# Side-chain changes in a nanobody against a zinc ribbon protein

The target was a bacterial putative zinc ribbon domain-containing protein.

Target sequence: MKEYKKCQSCAMPLKKTEARGTEKNLSKSAMYCKHCYQEGEFTQKDMSVEEMKQFVKATCIEMGLPKFLAGMYVKNLHKLERWK

Starting nanobody, numbered sequentially: QVQLQESGGGLVQPGGSLRLSCAASGFTIDDYLMYWVRQAPGEGREWVSVINGDGDDISYADSVKGRFTIARDNVKNTLYLLMDSLKSDDTAVYYCAAFVLQLYDGSAQQHWGQGTQVTVSS

Predicted complex (target, then binder):
């Protein structure tokens, strides 16, 4: 039973239990955050890793991170377990 | 209380070296994108270097490549900037920053230090 420290879909930290998504039986996910994963299913079905990168990057920029640094934030998103 | 505190600045001769430290308190830097920005007198802020949360992706501004090294020490909860071969145009206030996104509640955490002065003068 491996617990990940960051969401394997969007890279968001999972230190807080309330950040974790849920399995079908409503137990907390070891791998995914509640933004991405609810009751055993991804909330963004059919989304590509590139679409997730653009979403996370745009959100970082909206929150005040310069464009170049936002790109660095998502650069390795494709290495997460959801996208392998 | 969340805080980033820079130290290690000072007056140095051209060609000299300095090591800046940025100690974090009230949070752990493990998941944060950590970066350095500098501001010279009368100029806007210029990004200097960035390191991602995993530590495996590092970038430098062209003006400092080959001379500056960014490093993170998660055990000491501290970010470093090692500056070698310093030039007069490196004179600036250097700021440490941390950023992380939290999508589950639609927020981000951004923390800035207060800055440390680096002066390169003969």

All structures and effects on binding described here were computed, and none was measured.

## CDR3 and the flanking loops

Mutant 1 changed binder Asp57 to Trp, Phe99 to Tyr and Leu101 to Glu, and predicted binding was weaker than for the starting baseline. Position 57 lost its salt bridge to target Lys75, and position 99 lost contact with target Tyr73. Leu101 had rested against target Thr59 and Cys60 and made a backbone hydrogen bond to Tyr73; glutamate gave up these interactions, and the binder shifted. A charge in this largely nonpolar site was plausibly costly, although no change was tested alone.

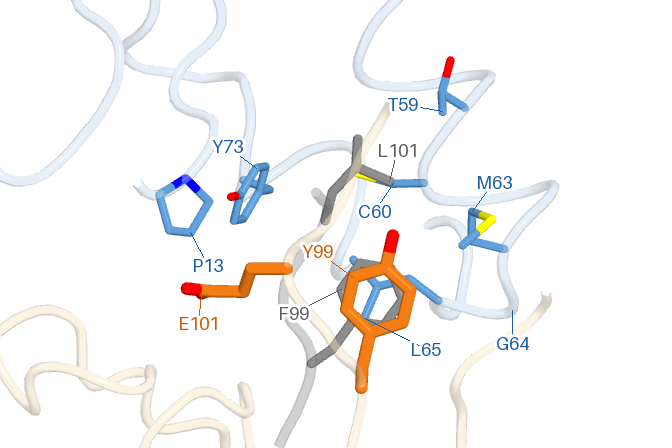
Leu101 to Glu and Phe99 to Tyr near target Cys60 and Tyr73, with old side chains gray, new ones orange and target residues blue. These views use one predicted model apiece and draw its polar contacts as dashes; the description keeps to bonds found in a majority of the models.

Mutant 2 changed Asp30 to Glu and Asp56 to Glu, leaving predicted affinity about level. The aspartates had only grazed target Lys15 and Asn76, respectively. Glu30 brushed target Lys5 and Glu56 found no lasting partner, so the extra reach apparently added little.

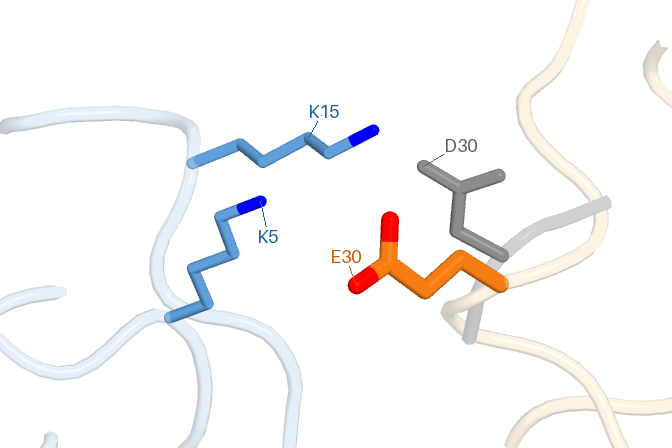
Asp30 to Glu beside target Lys5 and Lys15.

Mutant 3, Thr28 to Trp with Ser59 to Arg, was predicted to weaken binding. Thr28 had hydrogen-bonded to target Lys15, which tryptophan hardly reached. Ser59 had lain against target Phe68 and Met72, whereas arginine kept only Met72. Either loss could have mattered.

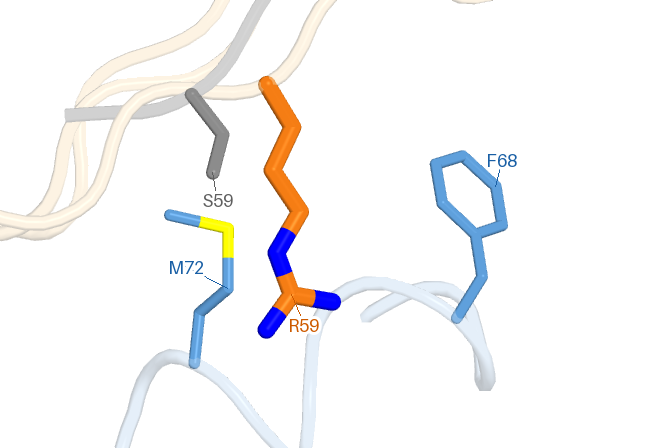
Ser59 to Arg beside target Phe68 and Met72.

With Leu101 to Ile and Tyr104 to Asn in mutant 4, predicted affinity fell. Isoleucine preserved leucine's contacts, while position 104 traded target Ala19 for Met12, which binder Leu103 stopped touching. Binder Asp56 even gained a salt bridge to target Lys79, so the contacts offered no clear explanation.

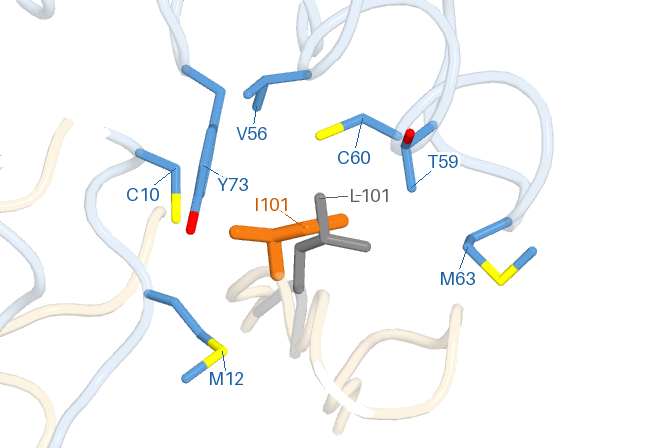
Leu101 to Ile among target Thr59, Cys60 and Tyr73.

## The target helix around Met72

Mutant 5 combined Asp30 to Glu, Asp57 to Thr and Ser59 to Tyr, and predicted binding was essentially unchanged. Glu30 formed salt bridges with target Lys5 and Lys15. Thr57 exchanged the salt bridge with target Lys75 for a hydrogen bond to Asn76, and Tyr59 kept serine's partners. Gains and losses may have cancelled.

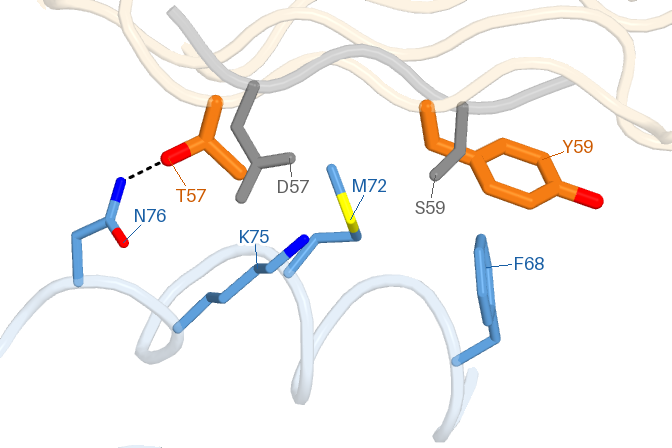
Asp57 to Thr and Ser59 to Tyr along target Phe68, Met72, Lys75 and Asn76.

In mutant 6, Ser59 to Tyr and Ser107 to Thr made little difference to predicted affinity. Tyrosine added packing and a hydrogen bond with target Lys75, while position 107 remained out of contact. A bond to a flexible lysine may have yielded little because water competes for such partners.

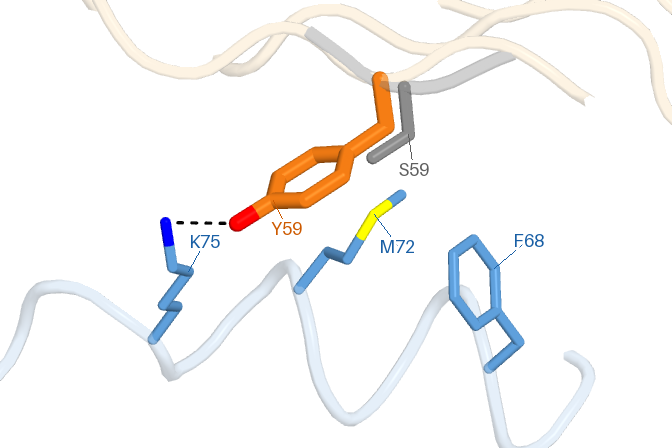
Ser59 to Tyr near target Phe68, Met72 and Lys75.

## The CDR3 tip and CDR2

Mutant 7 changed Leu33 to Ile and Leu103 to Ser, and predicted affinity held roughly steady. Position 33 lost target Leu65 and Leu69 but kept Tyr73. Serine gave up leucine's packing against target Cys10, Met12, His35 and Phe55. Binder Tyr104 took over all of these but Met12, which suggested that a neighbor could compensate.

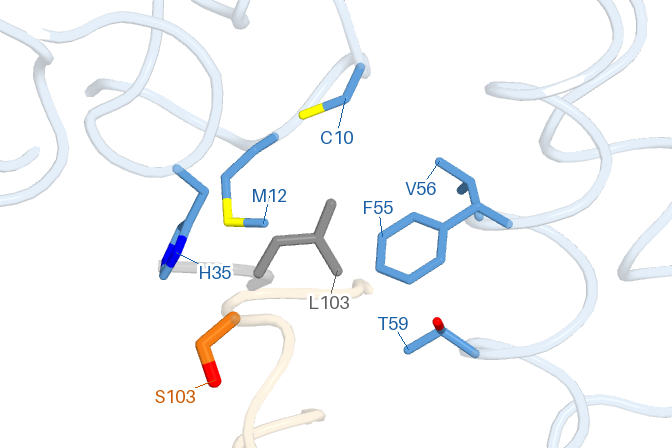
Leu103 to Ser among target Cys10, Met12, His35 and Phe55.

Mutant 8 carried Gly53 to Trp, Asp56 to Glu and Tyr104 to Asp, and was predicted to strengthen binding. Glycine had made no stable contact, but Trp53 lay against target Lys6, Ala11, Tyr73 and Leu80 and hydrogen-bonded to the Tyr73 backbone. Glu56 formed a salt bridge with target Lys79, and Asp104 kept target Ala19 and Lys34 while adding Met12. Filling unused space with a broad ring was a plausible benefit, though its share could not be separated. This mutant replaced the starting design as the baseline.

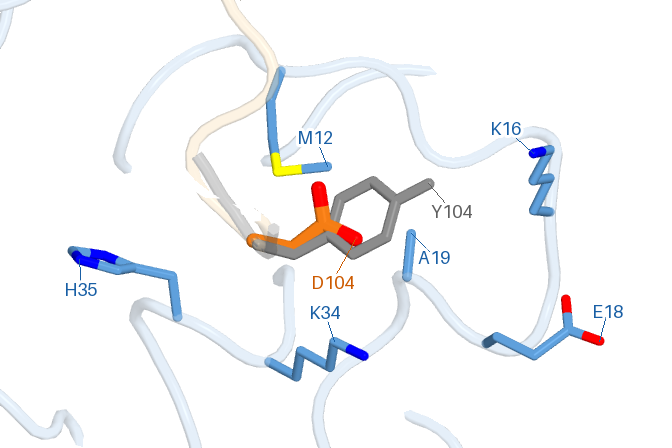
Tyr104 to Asp near target Met12, Ala19 and Lys34.

Mutant 9 changed Asp57 to Thr and Gly106 to Asn, and predicted affinity rose. Threonine gave up the salt bridge to target Lys75 but still lay against it, adding contact with Met72 and a hydrogen bond to Asn76. Its methyl and hydroxyl groups seemed suited to this mixed surface, while position 106 only skimmed target Met63 before and after. However, mutant 5 had contained Thr57 without a net gain, so context or Asn106 may have mattered. Both changes entered the baseline.

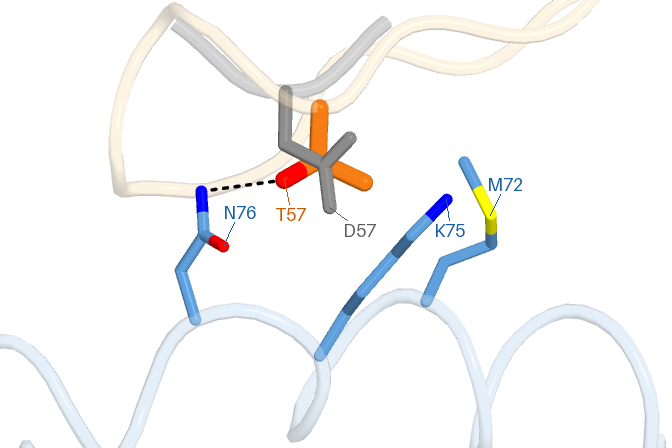
Asp57 to Thr beside target Met72, Lys75 and Asn76.

## The surfaces around target Tyr73

For mutant 10, Trp53 to Tyr and Asn106 to Ser, predicted binding was about as strong as the baseline's. Tyrosine retained target Lys6, Ala11 and Tyr73 but lost Leu80 and the backbone hydrogen bond. Ser106 had no stable partner. Another aromatic ring thus appeared adequate at position 53.

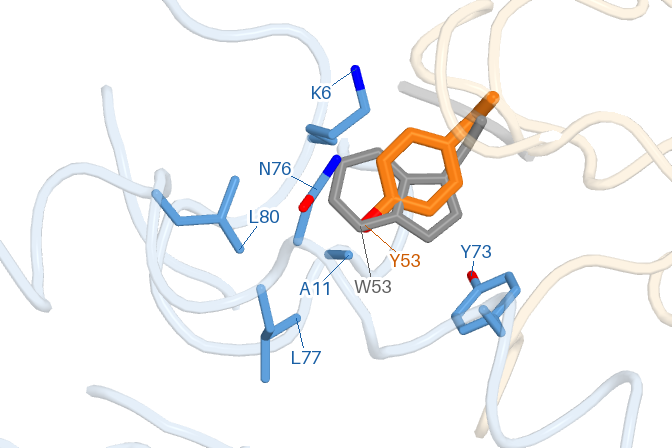
Trp53 to Tyr among target Lys6, Ala11, Tyr73 and Leu80.

Mutant 11 changed Ser59 to Asp and Phe99 to Pro, and predicted affinity fell sharply. Phe99 had spanned target Cys60, Met63, Leu65 and Tyr73, but proline reached only Leu65. Asp59 also lost target Phe68. Proline probably left a hydrophobic patch poorly covered, and its rigid backbone may have strained CDR3.

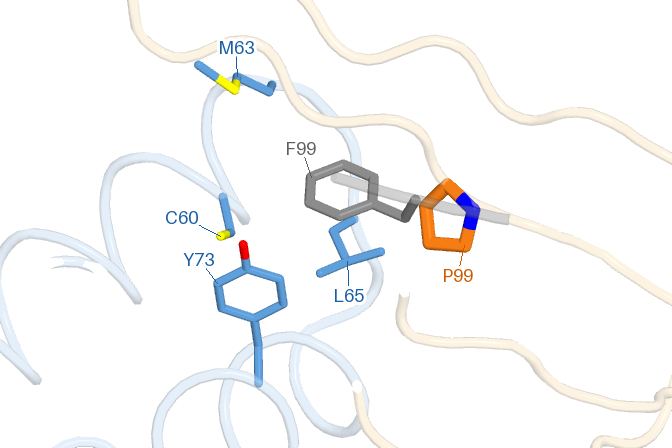
Phe99 to Pro facing target Cys60, Met63, Leu65 and Tyr73.

Thr57 to His and Phe99 to Leu, in mutant 12, were predicted to diminish binding greatly. Histidine kept the hydrogen bond to target Asn76 but lost Met72. Leucine touched target Leu65 and Leu69 while missing Cys60, Met63 and Tyr73, just as proline had. Hydrophobicity alone therefore seemed insufficient at position 99, although neither mutant isolated it.

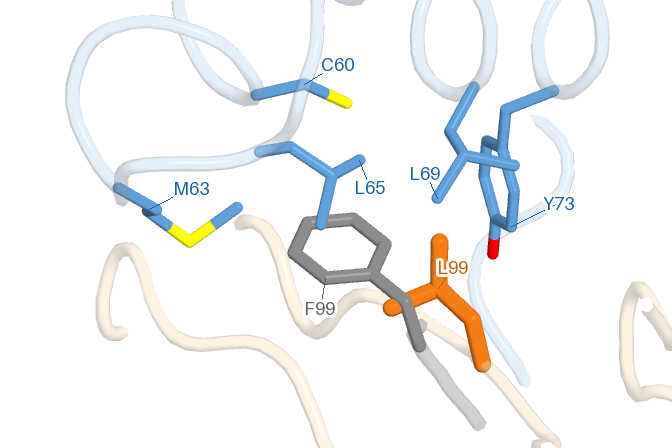
Phe99 to Leu near target Cys60, Met63, Leu65, Leu69 and Tyr73.

Mutant 13 paired Asp30 to Tyr with Trp53 to Val, and predicted affinity decreased. Tyr30 gained packing against target Lys5 and Lys6. Valine kept target Tyr73 and made a backbone hydrogen bond to Lys6, but lost Ala11 and Leu80. Binder Asp31 also lost its salt bridge to target Lys6. The smaller side chain at 53 may have cost more than Tyr30 supplied.

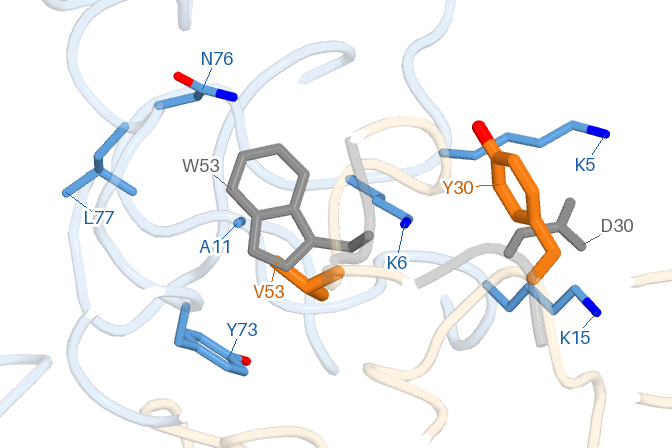
Trp53 to Val and Asp30 to Tyr near target Lys5, Lys6, Ala11 and Tyr73.

Mutant 14, with Thr28 to Asp and Phe99 to Trp, left predicted binding much the same. Asp28 replaced a hydrogen bond to target Lys15 with a salt bridge. Tryptophan preserved all of phenylalanine's partners, supporting the idea that covering this patch mattered.

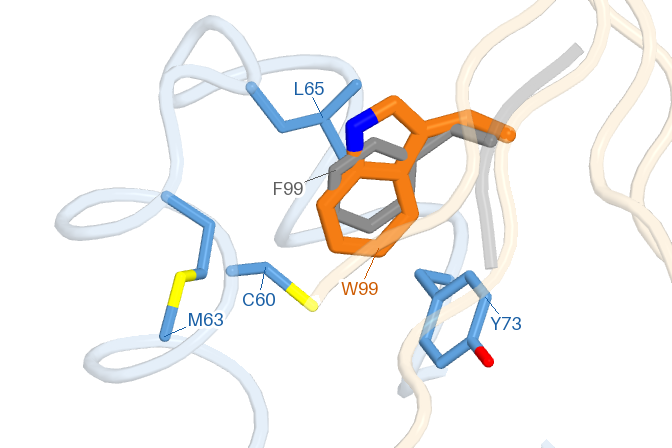
Phe99 to Trp facing target Cys60, Met63, Leu65 and Tyr73.

## CDR1 and the CDR3 tip

Mutant 15 changed Asp31 to Ser and Leu103 to Phe, with no appreciable shift in predicted affinity. Serine lost the salt bridge to target Lys6, while Phe103 kept target His35 and exchanged Cys10 and Phe55 for Met12 and Thr59. New salt bridges from binder Asp30 to target Lys5 and binder Asp104 to target Lys34 may have compensated.

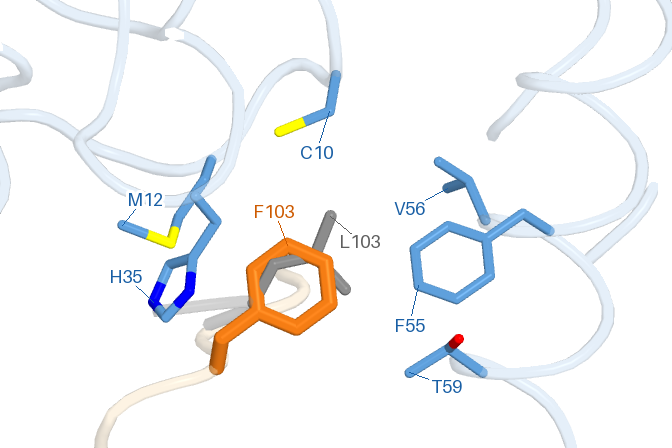
Leu103 to Phe among target Cys10, Met12, His35, Phe55 and Thr59.

Mutant 16 changed Asp30 to Glu and Asp104 to Tyr, and was predicted to boost binding. Glu30 made a backbone hydrogen bond to target Lys6, which aspartate had only brushed. The restored Tyr104 met the same target residues as aspartate (Met12, Ala19 and Lys34), perhaps covering their nonpolar parts more fully. Glu30 had brought no net gain in mutants 2 and 5, which hinted at a role for tyrosine, but the baseline had since changed. Both changes were kept.

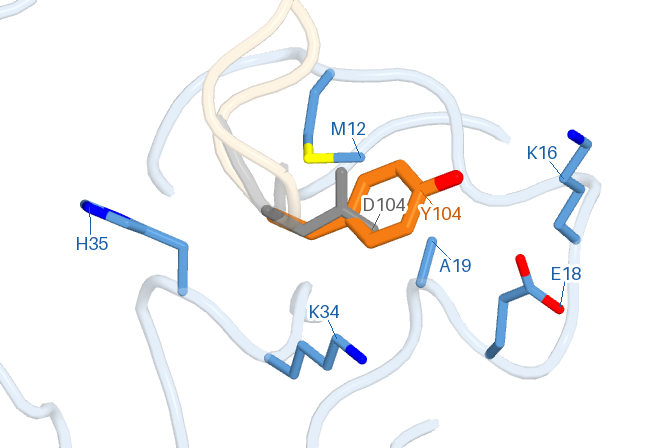
Asp104 to Tyr near target Met12, Ala19 and Lys34.

## The whole interface

Mutant 16 was the best design overall, with far stronger predicted binding than the start. It differed from the start by Asp30 to Glu, Gly53 to Trp, Asp56 to Glu, Asp57 to Thr and Gly106 to Asn.

Final sequence: QVQLQESGGGLVQPGGSLRLSCAASGFTIEDYLMYWVRQAPGEGREWVSVINWDGETISYADSVKGRFTIARDNVKNTLYLLMDSLKSDDTAVYYCAAFVLQLYDNSAQQHWGQGTQVTVSS

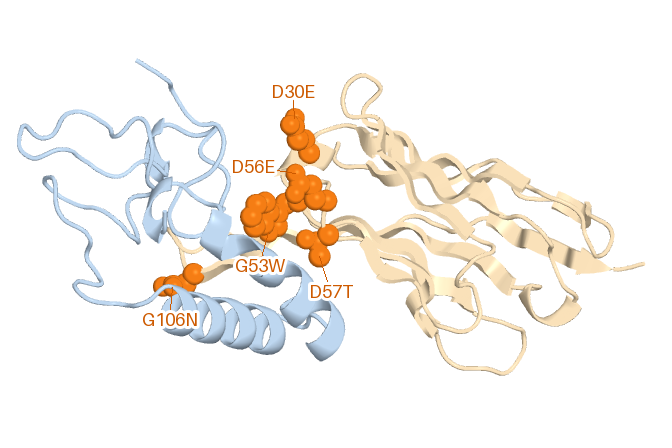
The final complex, with the target pale blue, the binder pale orange and side chains that differ from the start as orange spheres.

Because changes always came in groups, preferences at single positions remained inferences. The predictions favored a hydrophobic core around target Tyr73: Phe or Trp at binder position 99, Trp or Tyr at 53, and a nonpolar residue such as Leu at 101. Around that core, the favored binder placed Glu56 by target Lys79, Thr57 by target Met72 and Asn76, Glu30 by target Lys6, and Tyr104 over target Met12, Ala19 and Lys34. Binder position 103 tolerated both small and large side chains, and extra bonds to lysines did not reliably raise predicted affinity.

The predictions disfavored binders carrying Pro or Leu at 99, Tyr99 together with Glu101 and Trp57, Ile101 together with Asn104, Val at 53, or a charged residue at 59 that lost contact with target Phe68.